# A nanobody against a LuxR family regulator from Shinella

The binder covers a surface where two helical stretches of the target, a regulatory LuxR family protein from Shinella, lie side by side. The patch is largely nonpolar in the middle, with loops and charged side chains around its edge.

Target sequence: MTSTTQCPLPARLIEIVSLIADGLSAKEIAKRLGISPTTINNYIATAMAITGVHRSTALVATALRKGWIE

Starting nanobody: DVQLQESGGGLVQAGGSLRLSCAASGSVSSFYAMGWWRQAPGKEREFVARILRNGGTKLADSVKGRFTISIDSAENTLALQMNRLKPEDTAVYYCFALDDDLYWGQGTQVTVSS

Predicted starting complex, target first:
């Protein structure tokens, strides 16, 4: 049985995952956070590499399963 | 593949209520998230509310206390209860659902007259 699992993603990346769950595109996330869409795409790619998933929507699935977003 | 269809829009006087529904061709309980956005003429689209598969809800500040988002498992629909409607709530309301892809409905018009 797993104990409390710390999130491996920095808070910024969890914020981005939460915004994906809200239905925002990368461009909209970039506008919301005041950074470039290229930077958002790099953050998403980093989060996917850390969690081992291959689609940004799977980040949402992983975060829900692990309790990282609500 | 997934098809979303909104219903329940219409014309209502300020202070009134409407209940929007979003029917999905797949099970609503299987999506990671479902929710609502809206867009008024000449404005950018605006987040309204979403519900996660774990039951967590989020509403935009402009609608907190007035709108409620829920899943109706028996009807296989997402619902948005809109109370104390204001003219600034006038918009086309779009349902979305997220699984491996992000899906959008075609929208339903809500018009709030003063």
């Amino acid at each position: 049985m797993t104990s409390t699992t710390q999130c491996p993603l920095p808070a910024r990346l969890i914020e981005i995952v939460s915004l994906i769950a809200d239905g925002l595109s990368a461009k909209e996330i970039a506008k919301r956070l005041g950074i470039s869409p290229t930077t958002i795409n790099n953050y998403i790619a980093t989060a996917m590499a850390i969690t081992g998933v291959h689609r940004s929507t799977a980040l949402v699935a992983t975060a829900l399963r692990k309790g990282w977003i609500e | 593949d997934v098809q979303l269809q909104e219903s329940g829009g219409g014309l209502v006087q300020a202070g009134g209520s409407l209940r929007l529904s979003c029917a999905a061709s797949g099970s609503v309980s299987s999506f990671y998230a479902m929710g609502w956005w809206r867009q008024a003429p000449g404005k950018e689209r605006e987040f309204v509310a979403r519900i996660l598969r774990n039951g967590g809800t989020k509403l935009a500040d402009s609608v907190k206390g007035r709108f409620t988002i829920s899943i109706d498992s028996a009807e296989n629909t997402l619902a948005l209860q809109m109370n104390r409607l204001k003219p600034e709530d006038t918009a086309v309301y779009y349902c979305f659902a997220l699984d491996d892809d992000l899906y959008w409905g075609q929208g339903t018009q809500v018009t709030v007259s003063s």

Numbering runs sequentially along each chain and follows no antibody scheme. All structures and outcomes here are computed, so real binding may differ.

At the outset, the binder's CDR1 and CDR3 face the helix bearing target Thr57, Val60, Ala61 and Leu64. Binder Arg50 and Lys58 pair with target Asp22, while framework Glu44 and Arg45 pair with target Lys31 and Glu28, respectively.

## The helix from Thr57 to Leu64

The first trial is Y32L/D99L/D101Y. Binder Tyr32 rests on target Ala61, the backbone of Asp99 hydrogen-bonds to target Thr57, and Asp101 forms a salt bridge with target Arg55. According to the prediction, the variant binds far better than the start, and it becomes the best design so far. Leu32 spreads across target Thr57, Val60, Ala61 and Leu64, while Leu99 and Tyr101 make only glancing contact. Leucine's fit to this nonpolar face is a plausible reason, though the three swaps cannot be separated.

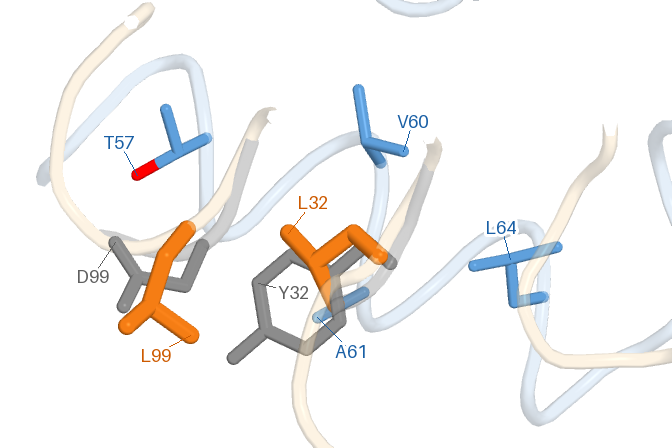
Y32L and D99L beside target Thr57, Val60, Ala61 and Leu64, with old side chains gray, new ones orange and target residues blue. Dashes in these pictures mark polar contacts in a single prediction; the discussion ignores those that don't recur across predictions.

L32W/L99F enlarges both that well-seated leucine and Leu99, which grazes target Thr57. The pair appears strongly detrimental to predicted binding. Trp32 keeps target Ala61 and Leu64 and reaches Arg65, but gives up Thr57 and Val60, and Phe99 finds no steady partner. The indole is probably too large to settle where leucine does.

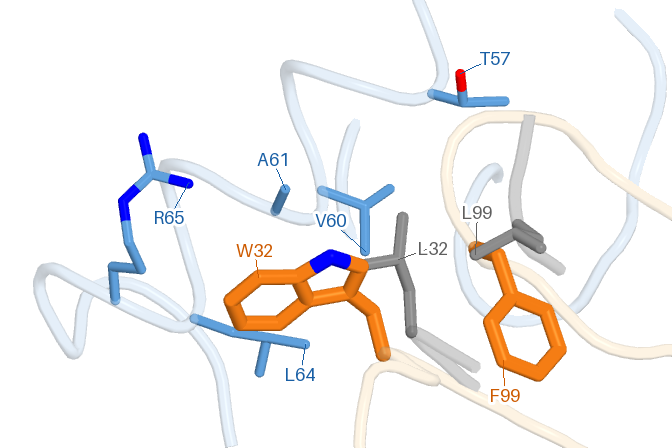
L32W and L99F with target Thr57, Val60, Ala61, Leu64 and Arg65.

R53H/Y101L changes two peripheral residues: Arg53 brushes target Leu64, and Tyr101 brushes target Arg55 and Thr57. In the model, this likely makes a looser binder than the best design so far. His53 sits much as arginine does, but Leu101 no longer reaches Arg55, hinting that even tyrosine's light contact there is useful.

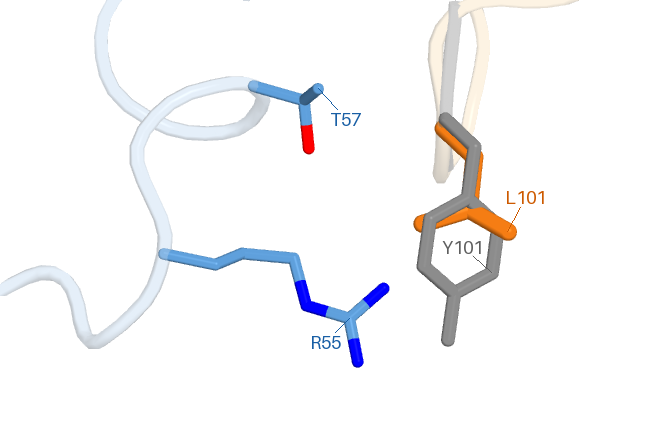
Y101L near target Arg55 and Thr57.

L32M/G56A/L98S replaces Leu32 on the helix, Gly56 at the fringe of target Glu70, and Leu98 against target Thr57 and Val60. Relative to the best design so far, the combination is predicted to strongly disfavor complex formation. The model cannot place the variant reliably, so there are no new contacts to read. Serine may leave the nonpolar patch beneath binder position 98 uncovered.

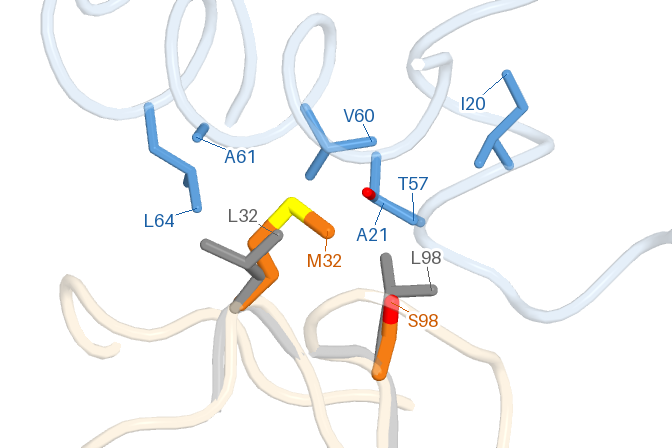
L32M and L98S overlaid on the earlier pose, with target Ala21, Thr57, Val60 and Leu64.

L32S/L52G/L98F alters the same two helix-facing leucines, along with Leu52, which lies against target Leu64, Ile69 and Glu70. Predicted affinity is reduced. Ser32 retains only target Ala61, and Gly52 scarcely reaches Leu64. Phe98 adds target Ile20 and Ala21, and neighboring contacts shift, but this apparently cannot repay the nonpolar surface lost with the smaller side chains.

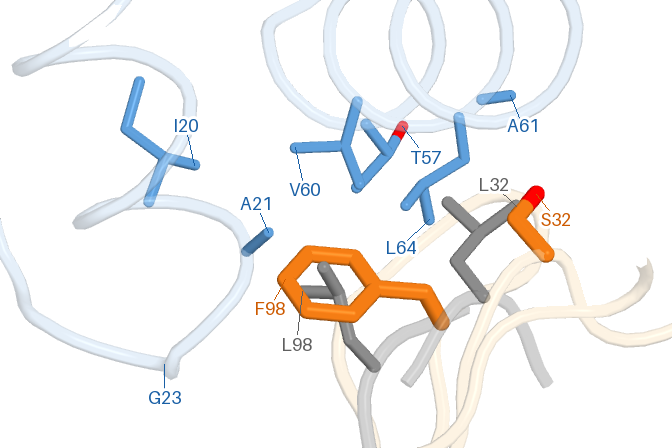
L98F and L32S with target Ile20, Ala21, Thr57, Val60 and Ala61.

## Asp22, Gly23 and their surroundings

In R50K/G56N, the outgoing Arg50 makes a salt bridge with target Asp22 and a hydrogen bond to the backbone of target Glu70, a residue Gly56 only skims. According to the prediction, the variant binds far worse than the best design so far. No dependable complex emerges. Lysine keeps the charge, but may be unable to span both partners as a guanidinium group can.

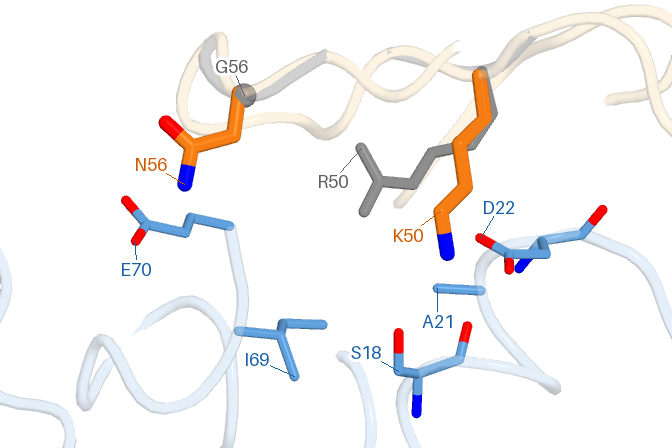
R50K and G56N overlaid on the earlier pose, near target Asp22, Ile69 and Glu70.

F96A/L102I involves two CDR3 residues: Phe96 covers target Asp22 and Gly23, and Leu102 also meets Gly23. The swaps appear highly detrimental to modelled binding, and the arrangement of the chains becomes uncertain. Glycine leaves its backbone exposed for a flat ring to lie on, and alanine probably cannot fill that space.

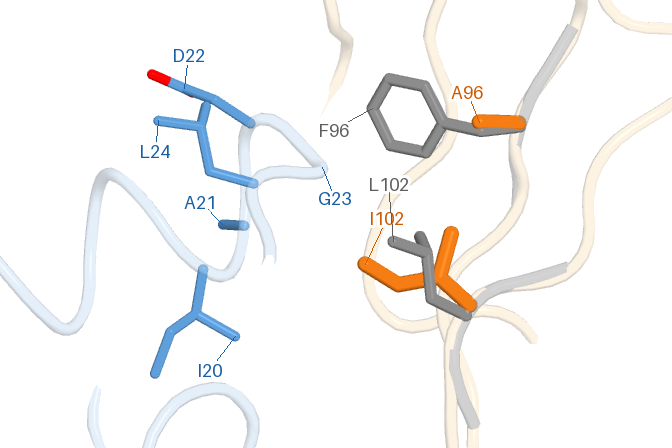
L102I and F96A overlaid on the earlier pose, around target Asp22, Gly23 and Leu24.

L32F/L52I/L102Y replaces the leucines that meet the target's helix face, its Leu64 and chain end, and its Gly23, respectively. The prediction is that this makes a much looser binder, with no trustworthy placement. Crowding by two new rings is possible, but nothing singles out a swap.

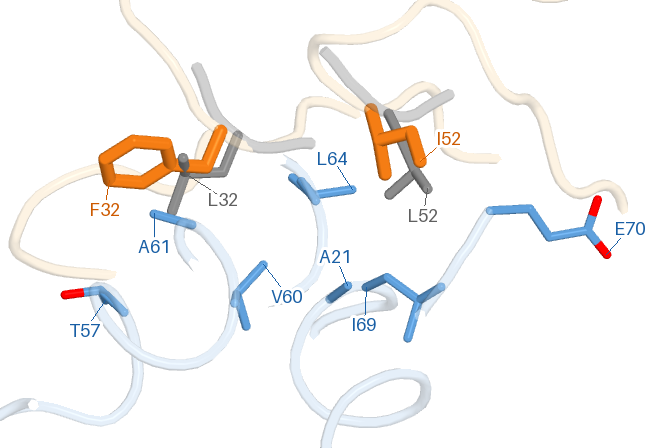
L32F and L52I with target Val60, Ala61, Leu64, Ile69 and Glu70.

R50Q/L98F removes the arginine linking target Asp22 and Glu70 and puts a ring in place of the leucine on target Thr57 and Val60. The pair seems, in the model, to strongly disfavor complex formation, leaving the pose unresolved. Phe98 was accommodated in an earlier complex, so suspicion falls on neutral Gln50, which cannot form the salt bridge.

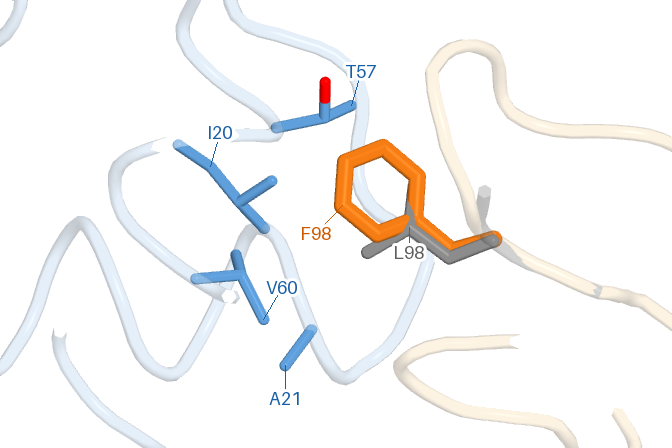
L98F overlaid on the earlier pose, beside target Ile20, Ala21, Thr57 and Val60.

## Between Ala21 and the opposite helix

R53S/L98I shortens Arg53, only loosely in touch with target Leu64, and moves the branch point of Leu98, which sits on target Thr57 and Val60. Predicted affinity improves, and this is now the best design so far. Ser53 remains peripheral, while Ile98 keeps Thr57 and trades Val60 for target Ala21. Bridging the two helices may explain the gain, although serine could contribute.

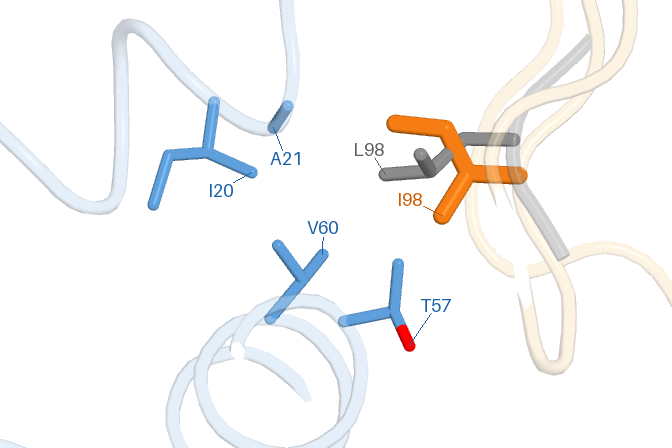
L98I among target Ile20, Ala21, Thr57 and Val60.

L32Y/A33Y/K58H changes Leu32, now on target Val60, Ala61 and Leu64, Ala33, just within reach of target Ala21, and Lys58, salt-bridged to target Asp22. According to the prediction, the variant binds far worse, and its position is undefined. Adjacent tyrosines may overfill the space, and a mostly neutral histidine would be a poor partner for aspartate.

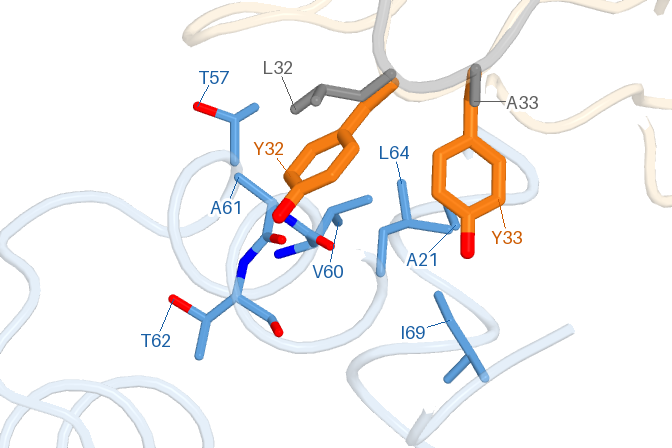
L32Y and A33Y overlaid on the earlier pose, with target Ala21, Val60, Ala61 and Leu64.

K58I/Y101N removes the same lysine from target Asp22, together with Tyr101, which in this design hydrogen-bonds to target Arg55. The swaps appear severely detrimental to computed binding, and no convincing complex forms. Isoleucine cannot pair with a carboxylate, and asparagine may fall short of Arg55; either could be responsible.

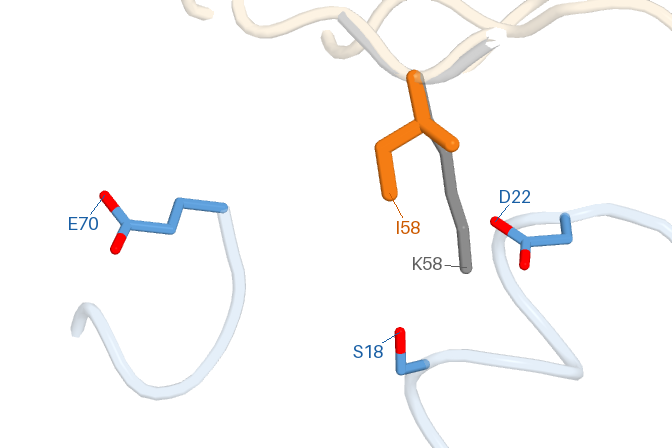
K58I overlaid on the earlier pose, near target Ser18, Asp22 and Glu70.

L32V/I98L trims the leucine on target Val60, Ala61 and Leu64 and reverts the isoleucine between target Ala21 and Thr57. By the model's estimate, this likely makes a far looser binder than the best design so far. Val32 no longer reaches Leu64, and Leu98 returns to Val60 at the expense of Ala21. Coverage thus shrinks on both helices, which probably accounts for the drop.

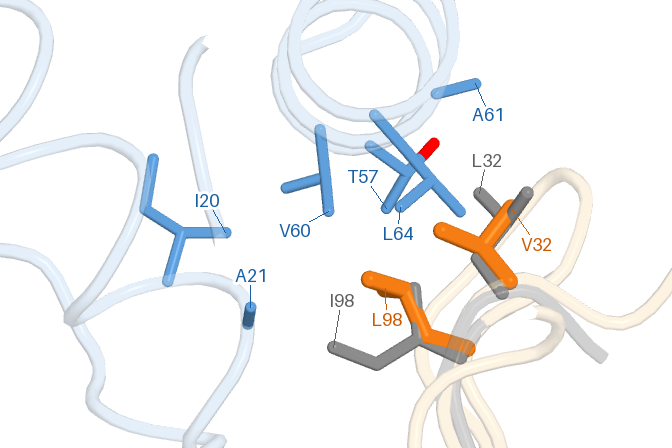
L32V and I98L with target Ala21, Thr57, Val60, Ala61 and Leu64.

L32V/L99D combines the same trimming with reversion of Leu99, which grazes target Thr57. Relative to the best design so far, it is predicted to disfavor complex formation. Asp99 regains its backbone hydrogen bond to Thr57, but Val32 again misses target Leu64, and binder Trp37 loses touch with target Gly23. The milder setback here, with Ile98 retained, suggests that the isoleucine matters.

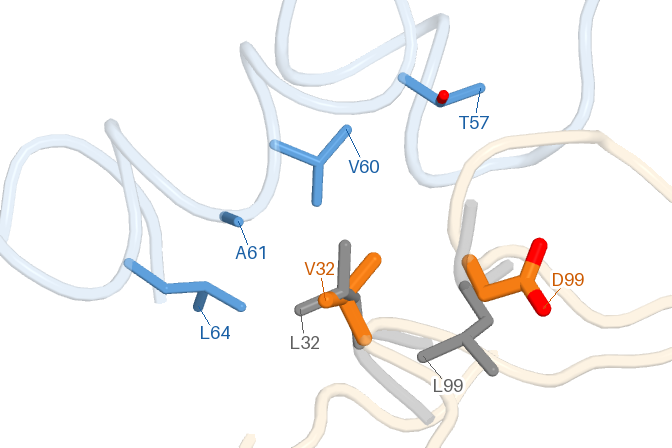
L32V and L99D along target Thr57, Val60, Ala61 and Leu64.

## The Ala21 to Gly23 turn and its flanks

L52Y/F96L exchanges Leu52, against target Leu64 and Glu70, and Phe96, over target Asp22 and Gly23. Predicted affinity falls sharply, and the model settles on no clear pose. Tyrosine may crowd the target's chain end, or leucine may cover the turn less well than a ring.

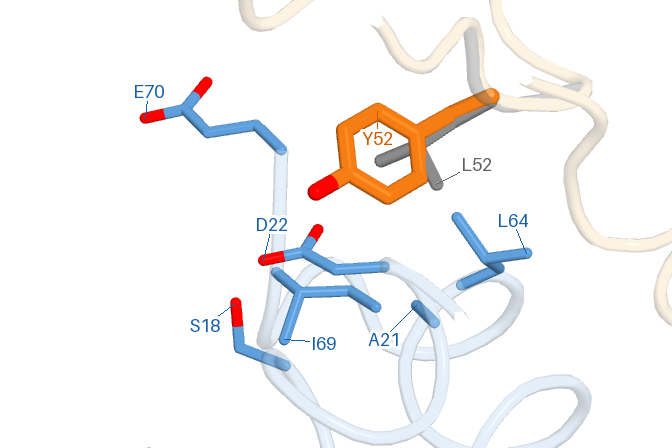
L52Y overlaid on the earlier pose, with target Asp22, Leu64, Ile69 and Glu70.

A33V/L102V enlarges Ala33, in slight contact with target Ala21, and shortens Leu102, which rests on target Gly23. According to the prediction, the variant binds better, and it takes over as the best design so far. Val33 now sits firmly on Ala21. Val102 leaves Gly23 and only brushes target Thr57, while binder Arg50 lies less snugly against target Asp22 but keeps its salt bridge. Filling a small gap over Ala21 is the likeliest explanation, though neither swap is tested alone.

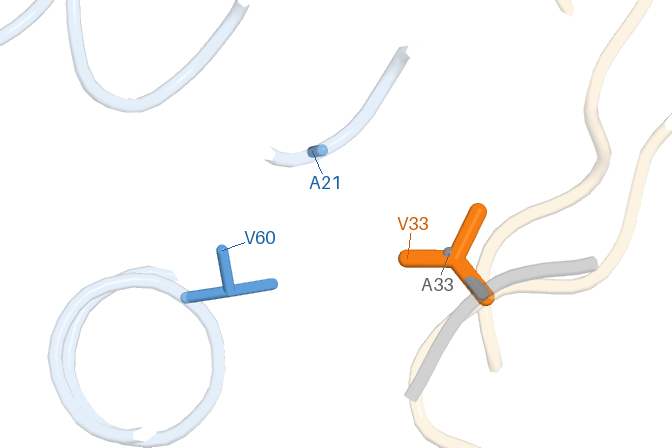
A33V beside target Ala21 and Val60.

V33I/F96L lengthens that valine on target Ala21 and replaces the ring over target Asp22 and Gly23. The pair appears very detrimental to predicted binding, with no reliable geometry to inspect. Ile33 could be too large, but the recurrence of Leu96 in poorly placed variants points toward the missing ring.

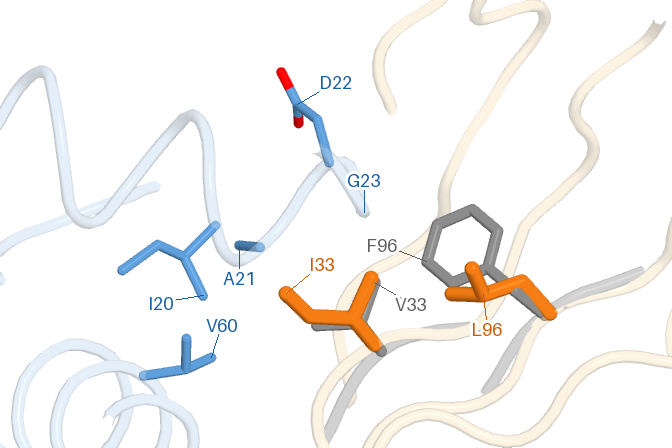
F96L and V33I overlaid on the earlier pose, around target Ala21, Asp22, Gly23 and Val60.

I98N/Y101N substitutes asparagine for both Ile98, between target Ala21 and Thr57, and Tyr101, which now lies along target Arg55 as well as hydrogen-bonding to it. The modelled result is a much looser binder whose placement is uncertain. Small polar amides probably replace neither the aliphatic bridge nor the ring's broad surface.

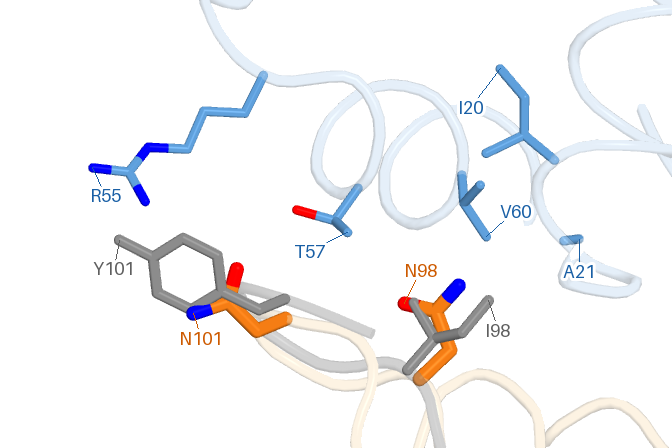
I98N and Y101N with target Ala21, Arg55, Thr57 and Val60.

R50G/F96A/I98F changes the arginine holding target Asp22 and Glu70, the ring over target Asp22 and Gly23, and the isoleucine spanning target Ala21 and Thr57. Relative to the best design so far, the set is predicted to strongly disfavor complex formation, and no credible pose results. Stripping two large side chains from around Asp22 probably outweighs anything Phe98 offers.

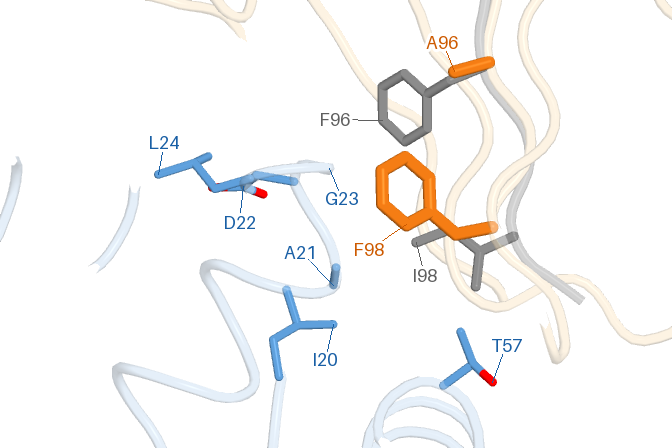
I98F and F96A overlaid on the earlier pose, with target Ala21, Asp22, Gly23 and Thr57.

## What this target wants from a binder

The best design overall carries Y32L/A33V/R53S/L98I/D99L/D101Y/L102V. It is predicted to bind far better than the start, with a confidently modelled interface.

Final sequence: DVQLQESGGGLVQAGGSLRLSCAASGSVSSFLVMGWWRQAPGKEREFVARILSNGGTKLADSVKGRFTISIDSAENTLALQMNRLKPEDTAVYYCFAILDYVYWGQGTQVTVSS

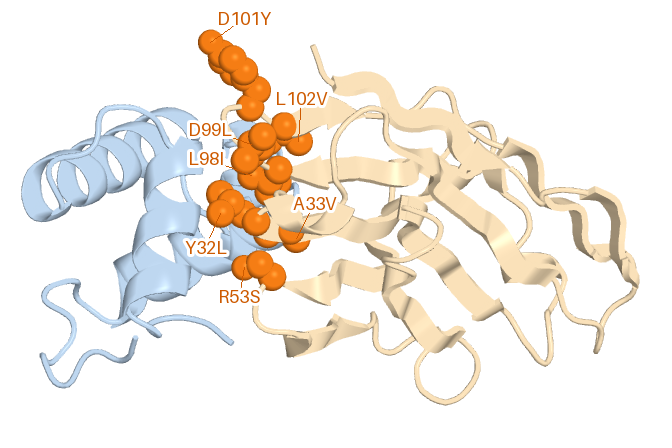
The final complex, with the target pale blue, the binder pale orange and side chains that differ from the start as orange spheres.

Over the nonpolar center, the predictions favor aliphatic side chains of just the right size: binder Leu32 across target Val60, Ala61 and Leu64, Val33 on target Ala21, Ile98 between target Ala21 and Thr57, and Leu52 against target Leu64 and Glu70. Flat rings are favored at binder position 96, over target Asp22 and Gly23, and at 101, where tyrosine meets target Arg55.

Target Asp22 appears to want positive partners, binder Arg50 and Lys58, with the arginine also holding the backbone of target Glu70. The framework salt bridges, the hydrogen bond from binder Trp37 to the Asp22 backbone, and the backbone hydrogen bonds from binder Asp100 to target Arg55 and Thr57 persist, but go untested. Binder positions 53, 99 and 102 contribute little direct contact.

The predictions argue against aromatic or undersized residues at binder position 32, polar ones at 98, loss of the rings at 96 and 101, and replacement of Arg50 or Lys58. Because every trial combines swaps, each of these preferences remains an inference.